Editing a helical minibinder against the flagellar protein FliJ

A phenylalanine, flanked by isoleucines on a helical surface otherwise rich in polar side chains, was the most distinctive residue of the site studied here. The target was flagellar FliJ from Eubacteriales, possibly represented by a single domain, and the binder was a 65-residue, two-helix protein. All structures and binding outcomes came from prediction, and none was measured.

Target sequence: MAKFIFNMQGLLNIKEKLEEQTKTEYGKALAKLEQEKSILLNLKNKKQENILSFRESINKGVKPNYIDNINKYISFIDKKVEEQMQNINKAKEIVEEKRLALLEAMKERKVLETLKEKEKENYFKEELKNEQKIIDEIVSYKYNKA

Starting binder: SKKKKAEEIKDHLVALEDILKSLEKKLEEAEDDDDGSESKIETIREMIAMVREAMARLREQLASL

Here is the predicted structure of the unmutated complex.
Amino acid sequence: MAKFIFNMQGLLNIKEKLEEQTKTEYGKALAKLEQEKSILLNLKNKKQENILSFRESINKGVKPNYIDNINKYISFIDKKVEEQMQNINKAKEIVEEKRLALLEAMKERKVLETLKEKEKENYFKEELKNEQKIIDEIVSYKYNKA
Amino acid sequence: SKKKKAEEIKDHLVALEDILKSLEKKLEEAEDDDDGSESKIETIREMIAMVREAMARLREQLASL
């Protein structure tokens, strides 16, 4: 009894593996974006902590050089916040790139899956026709011999 | 003593005046910067406001002694 064999099964297997790879890459891109967002939040919190430290220091009296150090640190953090916003935008672009690659890999796999299902349906339709033809021949033969 | 407390307040005010002058100079430098960092300028203005508020409170304390 012959079984259905899909001639392009090897290619389908390759496309399934590529789809899984792009899914993994998309997940990594999403995790990277969340990491970049967390870094931004941490930078903003550090800025607020330093501003509060400045307030405490002016209430207690400060050394002359303290102000230059605080201003340099706040300016450094503000620059880092701007750079981190650019990093977030770059990470968002990569997420979209990986999302589109995943969608393309899914479409390519689905094309082969659809072709396989259509060929499988045609194969079994022909098997049913052949079985009915054999049954009809057997029934006809028995009536002629009976 | 009140006299010793008054001298401590006066010394603190002198230190804050020096800080204020340093911040005002930094603000002028930041406003002249070609990069136009509005966040840096806003931060320096906030710090100036904090110093001026602290000075005002100390002057009120000194006057009440």

At the start, the binder's first helix placed His12 and Leu16 against target Ile58, and Ile19 against target Ile67. Its second helix gathered Met47, Met50 and Val51 around target Phe54. Each candidate was made from, and compared with, the best design so far, called the parent. Edits always refer to binder residues.

1. Ile19Arg/Glu46Asp altered both helices. Ile19 had rested on target Ile67, while Glu46 only grazed target Ile51. The predicted binding verdict was much worse than for the parent. No reliable pose emerged, so new contacts could not be assigned. A charged arginine may have been poorly accommodated against a hydrocarbon side chain, although the aspartate could also have contributed.

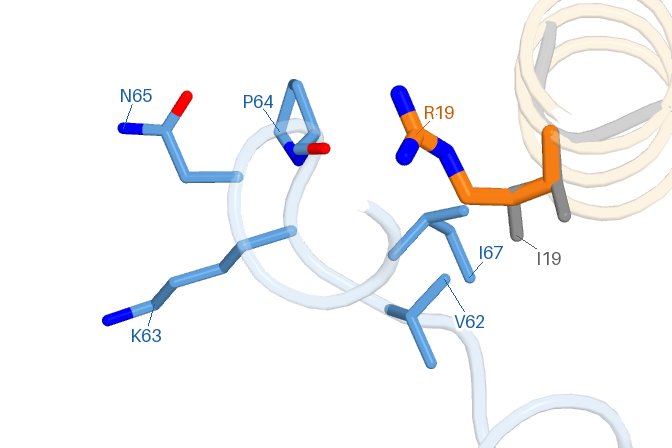
Ile19Arg, overlaid on the parent's pose near target Val62, Pro64 and Ile67, with the old side chain gray, the new one orange and target residues blue. The close-ups each come from a single predicted structure, whose polar contacts are dashed; a bond that most other predictions lack is treated as absent in the text.

2. Thr43Met replaced a second-helix residue that hydrogen-bonded to target Lys47 and lay against target Ile74. In silico, affinity was on par with the parent, which was retained. Methionine packed against target Lys47, Ile74 and Ile77, and binder Ser37 gained a hydrogen bond to target Asp78, but the salt bridge from binder Lys26 to target Asp68 disappeared. Added packing may have offset the lost polar contacts.

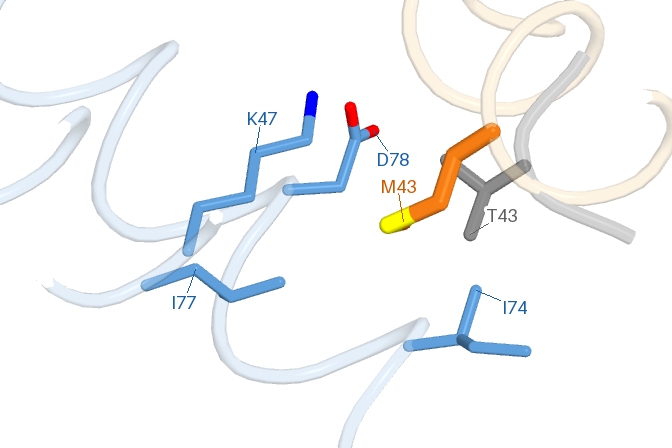
Thr43Met beside target Lys47, Ile74, Ile77 and Asp78.

3. Ser37His/Thr43Leu changed the same threonine together with a loop serine that lightly touched target Glu82. With these edits, the modelled complex seemed just as tightly bound, and the parent stayed. Histidine found no stable partner, while leucine lay against target Lys47, Ile51 and Ile74. Binder positions 39 and 43 both stopped hydrogen-bonding to Lys47, again suggesting an even trade of polar for nonpolar contact.

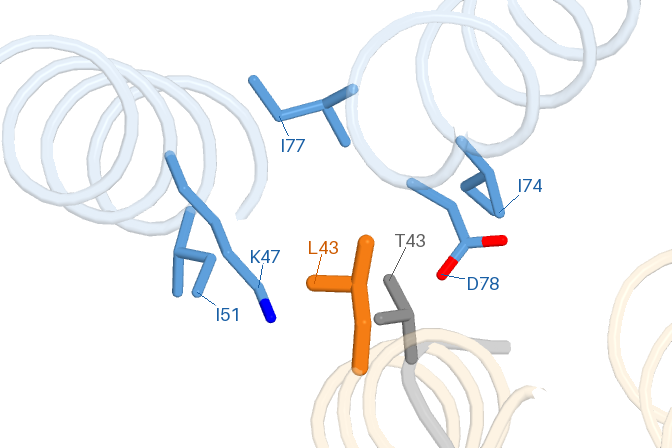
Thr43Leu among target Lys47, Ile51, Ile74, Ile77 and Asp78.

4. Ile19Phe/Met50Trp introduced aromatic rings where Ile19 had met target Ile67 and Met50 had covered target Ile51, Phe54 and Arg55. Set against the parent, the variant was predicted to bind far more weakly. It could not be placed on the target with confidence. Rigid, bulky rings may have crowded the interface, but neither edit could be blamed individually.

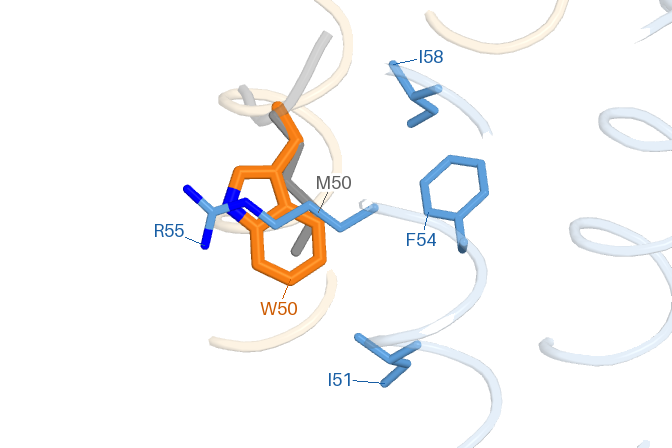
Met50Trp with target Ile51, Phe54, Arg55 and Ile58.

5. Glu53Lys reversed the charge of a second-helix residue in marginal contact with target Arg55. It seemed from the prediction that this variant bound about as strongly as the parent, and it was not kept. Lysine made no lasting contact. Elsewhere, binder Ile19 reached target Phe54, while the Lys26 salt bridge and some second-helix contacts lapsed. The glutamate had presumably contributed little in this parent.

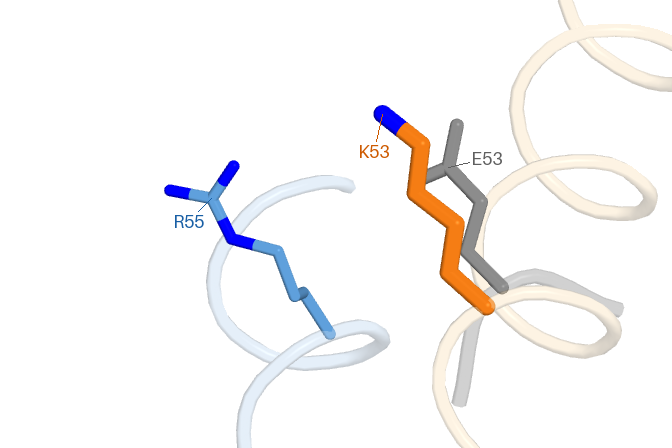
Glu53Lys near target Arg55.

6. Ser22Lys/Lys26Arg edited the first helix, where Ser22 had no regular partner and Lys26 formed the salt bridge to target Asp68. Against the parent, the pair likely tied on predicted binding and was set aside. Lys22 took over the bridge, leaving Arg26 to brush target Asn71, Lys72 and Ser75. Moving the same ion pair one helical turn apparently added nothing.

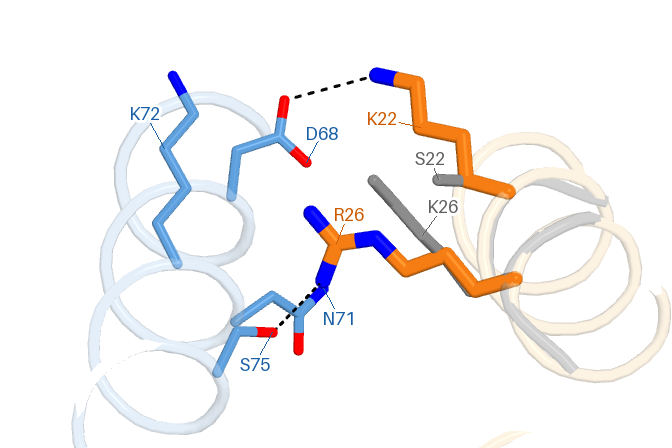
Ser22Lys/Lys26Arg near target Asp68, Asn71, Lys72 and Ser75, with the parent overlaid on the variant's pose.

7. Ile19Val/Val51Trp shortened the side chain on target Ile67 and enlarged one that sat against target Phe54 and Ile58. The computed verdict on binding was a large deterioration, and no trustworthy pose was obtained. Tryptophan might have been too big for the space valine occupied, and trimming Ile19 might have weakened its packing. The candidate did not separate these possibilities.

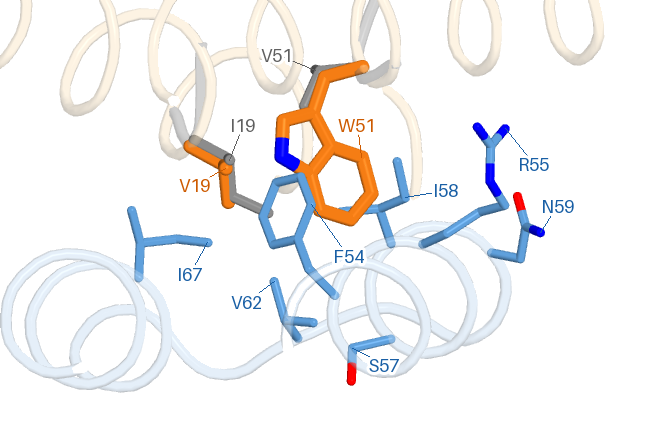
Ile19Val/Val51Trp, overlaid on the parent's pose near target Phe54, Ile58, Val62 and Ile67.

8. Ile19Thr/Thr43Ser changed the residue resting on target Ile67 and the one contacting target Lys47 and Ile74. In silico, affinity declined relative to the parent, so the edits were discarded. Both replacements kept their predecessors' partners and a few hydrogen bonds appeared nearby, but binder Met50 lost touch with target Phe54. That loss, or a hydroxyl introduced beside Ile67, may have weakened the hydrophobic interface.

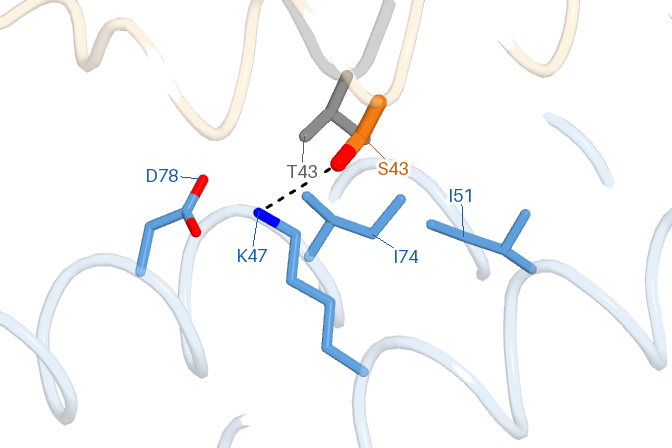
Thr43Ser beside target Lys47, Ile51, Ile74 and Asp78.

9. Lys3Ala/Glu29Lys altered two first-helix residues that had no persistent contact with the target. With this pair, the predicted complex seemed as tightly bound as before, and the parent was unchanged. Neither new residue engaged the target, which probably explained the tie, although binder Ser39 and Thr43 lost their respective contacts with target Asp78 and Ile74.

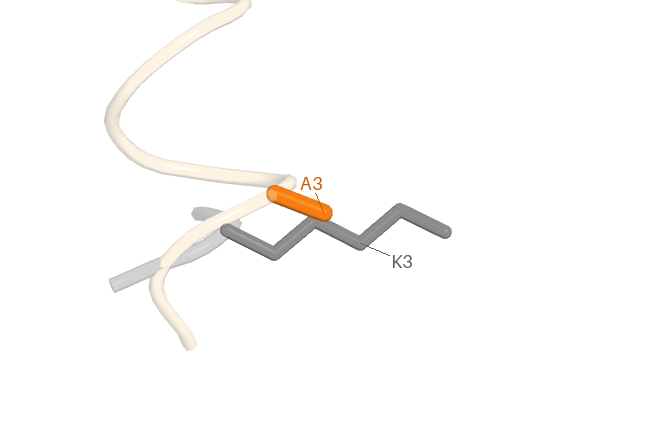
Lys3Ala, with no target residue near enough to be drawn.

10. Met50Ile exchanged the flexible side chain over target Ile51, Phe54 and Arg55 for a shorter, branched one. Relative to the parent, the variant was predicted to bind more tightly, and it became the new parent. Isoleucine kept Phe54 and Arg55 but released Ile51. Binder Ile19 gained packing on target Ile58, and binder Ser37 a hydrogen bond to target Glu82. The gain came despite loss of the Lys26 salt bridge and the approach of binder Arg57 to the similarly charged target Arg55. A compact hydrophobe may have let the helices seat more closely.

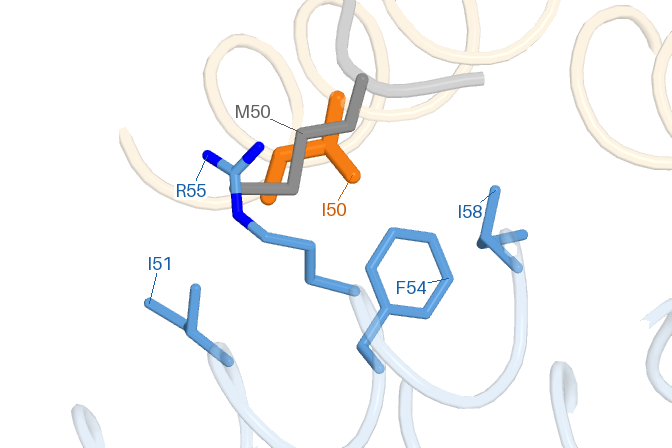
Met50Ile against target Ile51, Phe54, Arg55 and Ile58.

11. Lys5Gln/Thr43Ser combined a first-helix position away from the interface with the threonine, which in this parent hydrogen-bonded to target Lys47 and Asp78 and packed on Lys47 and Ile74. The variant appeared, by computation, to bind more strongly than the parent, and both edits were carried forward. Gln5 made no steady contact, and Ser43 kept the hydrogen bonds without the packing. Binder Ser39 shifted its packing from Asp78 to target Val81, and the close approach of the two arginines disappeared, which may have helped. Neither edit was tested alone. Since serine had also featured in candidate 8, the decline there plausibly reflected Ile19Thr or the different parent.

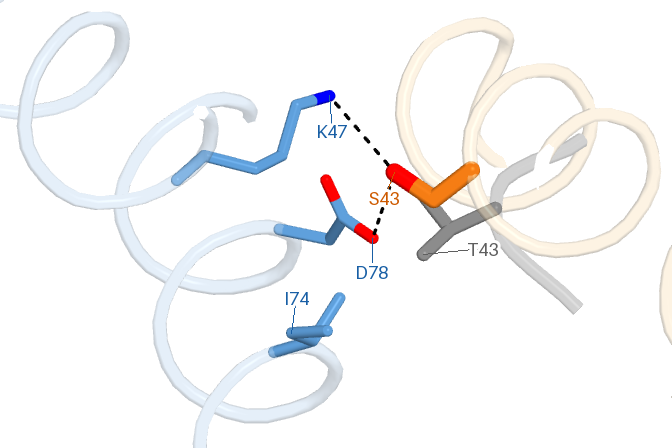
Thr43Ser with target Lys47, Ile74 and Asp78.

12. Lys40Arg/Ile44Leu edited successive turns of the second helix. Lys40 had leaned on target Asp78, whereas Ile44 had no consistent partner. Against the parent, the pair likely won on predicted binding, and it was adopted. Arg40 formed a salt bridge with Asp78, hydrogen-bonded to target Asn71 and packed along target Ser75 and Asp78, while Leu44 just reached Asn71. A guanidinium group can serve several polar partners at once, making arginine the more plausible contributor, though the edits were not separated.

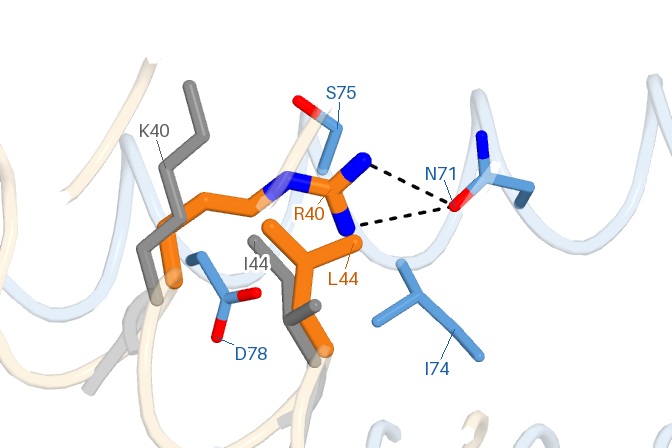
Lys40Arg/Ile44Leu facing target Asn71, Ile74, Ser75 and Asp78.

13. Asp33Lys/Ala54Val changed a loop residue without a partner and a second-helix alanine that skimmed target Ile58 and Asn59. The predicted binding verdict was steady, so the parent stood. Lys33 stayed clear of the target, Val54 packed on Ile58, and binder His12 settled against target Gly61. These added contacts brought no evident benefit.

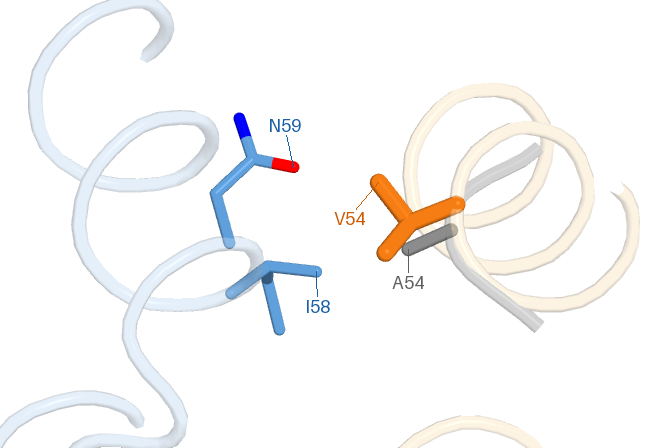
Ala54Val near target Ile58 and Asn59.

14. Asp32Ala/Ala54Val paired the same alanine edit with removal of a charge at the end of the first helix, which had not engaged the target. In silico, affinity matched that of the parent, and neither edit was kept. Ala32 gained no partner. Val54 again met target Ile58, but binder Ile50 lost its contact there, suggesting that packing was merely redistributed.

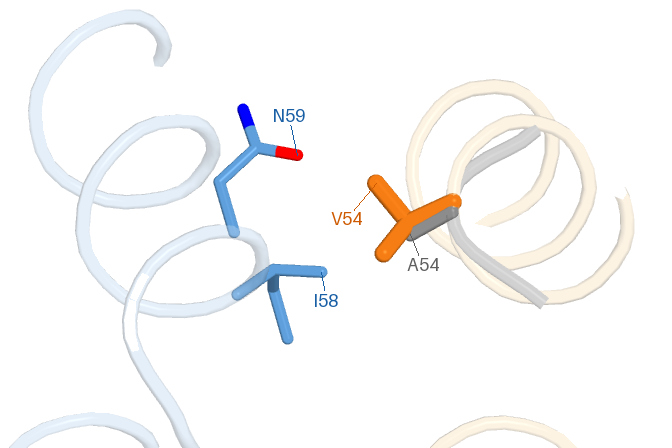
Ala54Val, from the candidate also carrying Asp32Ala, beside target Ile58 and Asn59.

15. Glu29Lys, now on its own, reversed a first-helix charge that lay clear of the target. With this edit, the modelled complex seemed no more or less tightly bound, and the parent was kept. Lysine found no partner and the other contacts were unchanged, consistent with a position of little consequence for binding.

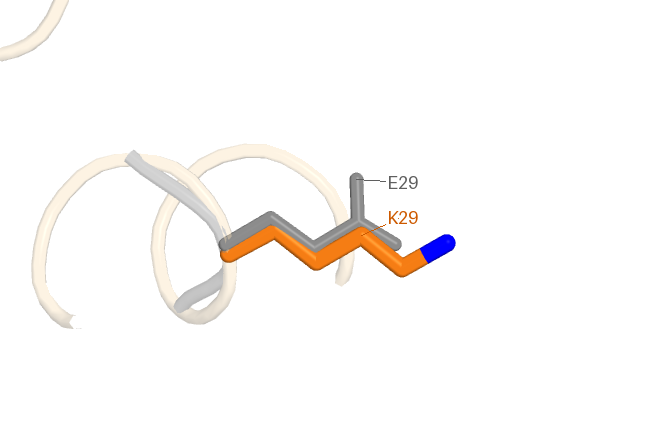
Glu29Lys, with no target residue within drawing range.

16. Ala54Val was tested alone at the position bordering target Ile58 and Asn59. Variant and parent were predicted to bind about equally, and the edit was not adopted. The contacts of Val54 with Ile58, and of binder His12 with target Gly61, returned. With several binder residues already covering Ile58, another may have had little to add.

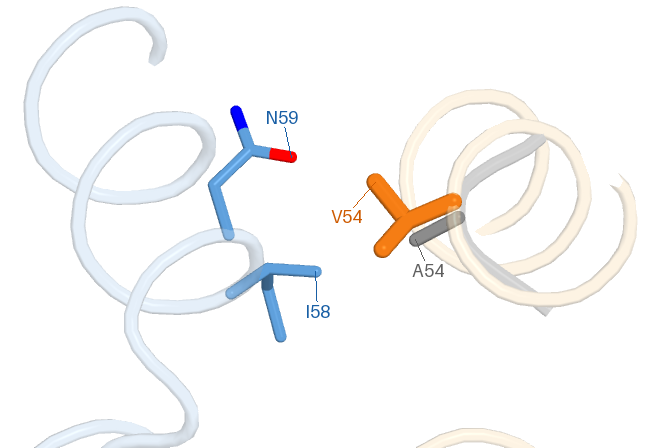
Ala54Val as a single edit, next to target Ile58 and Asn59.

The best design was candidate 12, which carried Lys5Gln/Lys40Arg/Thr43Ser/Ile44Leu/Met50Ile. It was predicted to bind far better than the starting binder, with a confidently modelled interface.

Final binder: SKKKQAEEIKDHLVALEDILKSLEKKLEEAEDDDDGSESRIESLREMIAIVREAMARLREQLASL

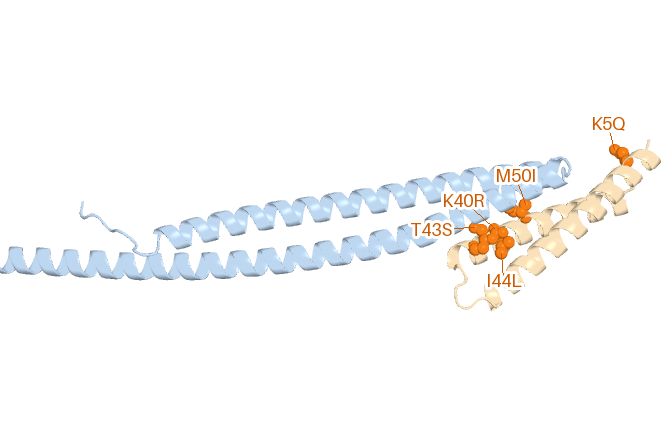
The whole final complex, with the target pale blue, the binder pale orange and the side chains that differ from the start as orange spheres.

Taken together, the predictions favored a close-fitting aliphatic surface over the target's hydrophobic patch. Binder Met47, Ile50 and Val51 surrounded target Phe54, while Leu16 and Ile19 covered target Ile58 and Val62, with Ile19 also reaching Ile67. Isoleucine at position 50 was the only improvement traced to a single edit. At one end of the patch, binder His12 hydrogen-bonded to the backbone of Ile58, and binder Glu53 and Arg57 paired with target Arg55 and Asn59. Beyond the other end, the predictions favored hydrogen-bond donors and positive charge: serines at binder positions 39 and 43 for target Lys47 and Asp78, and arginine at 40 for Asp78 and Asn71.

The predictions argued against replacing Ile19 or placing tryptophan at position 50 or 51, although those edits were only tested in pairs. Larger hydrophobes at positions 43 and 54, relocation of the bridge to target Asp68, and charge changes in the loop and adjoining end of the first helix offered no computed advantage.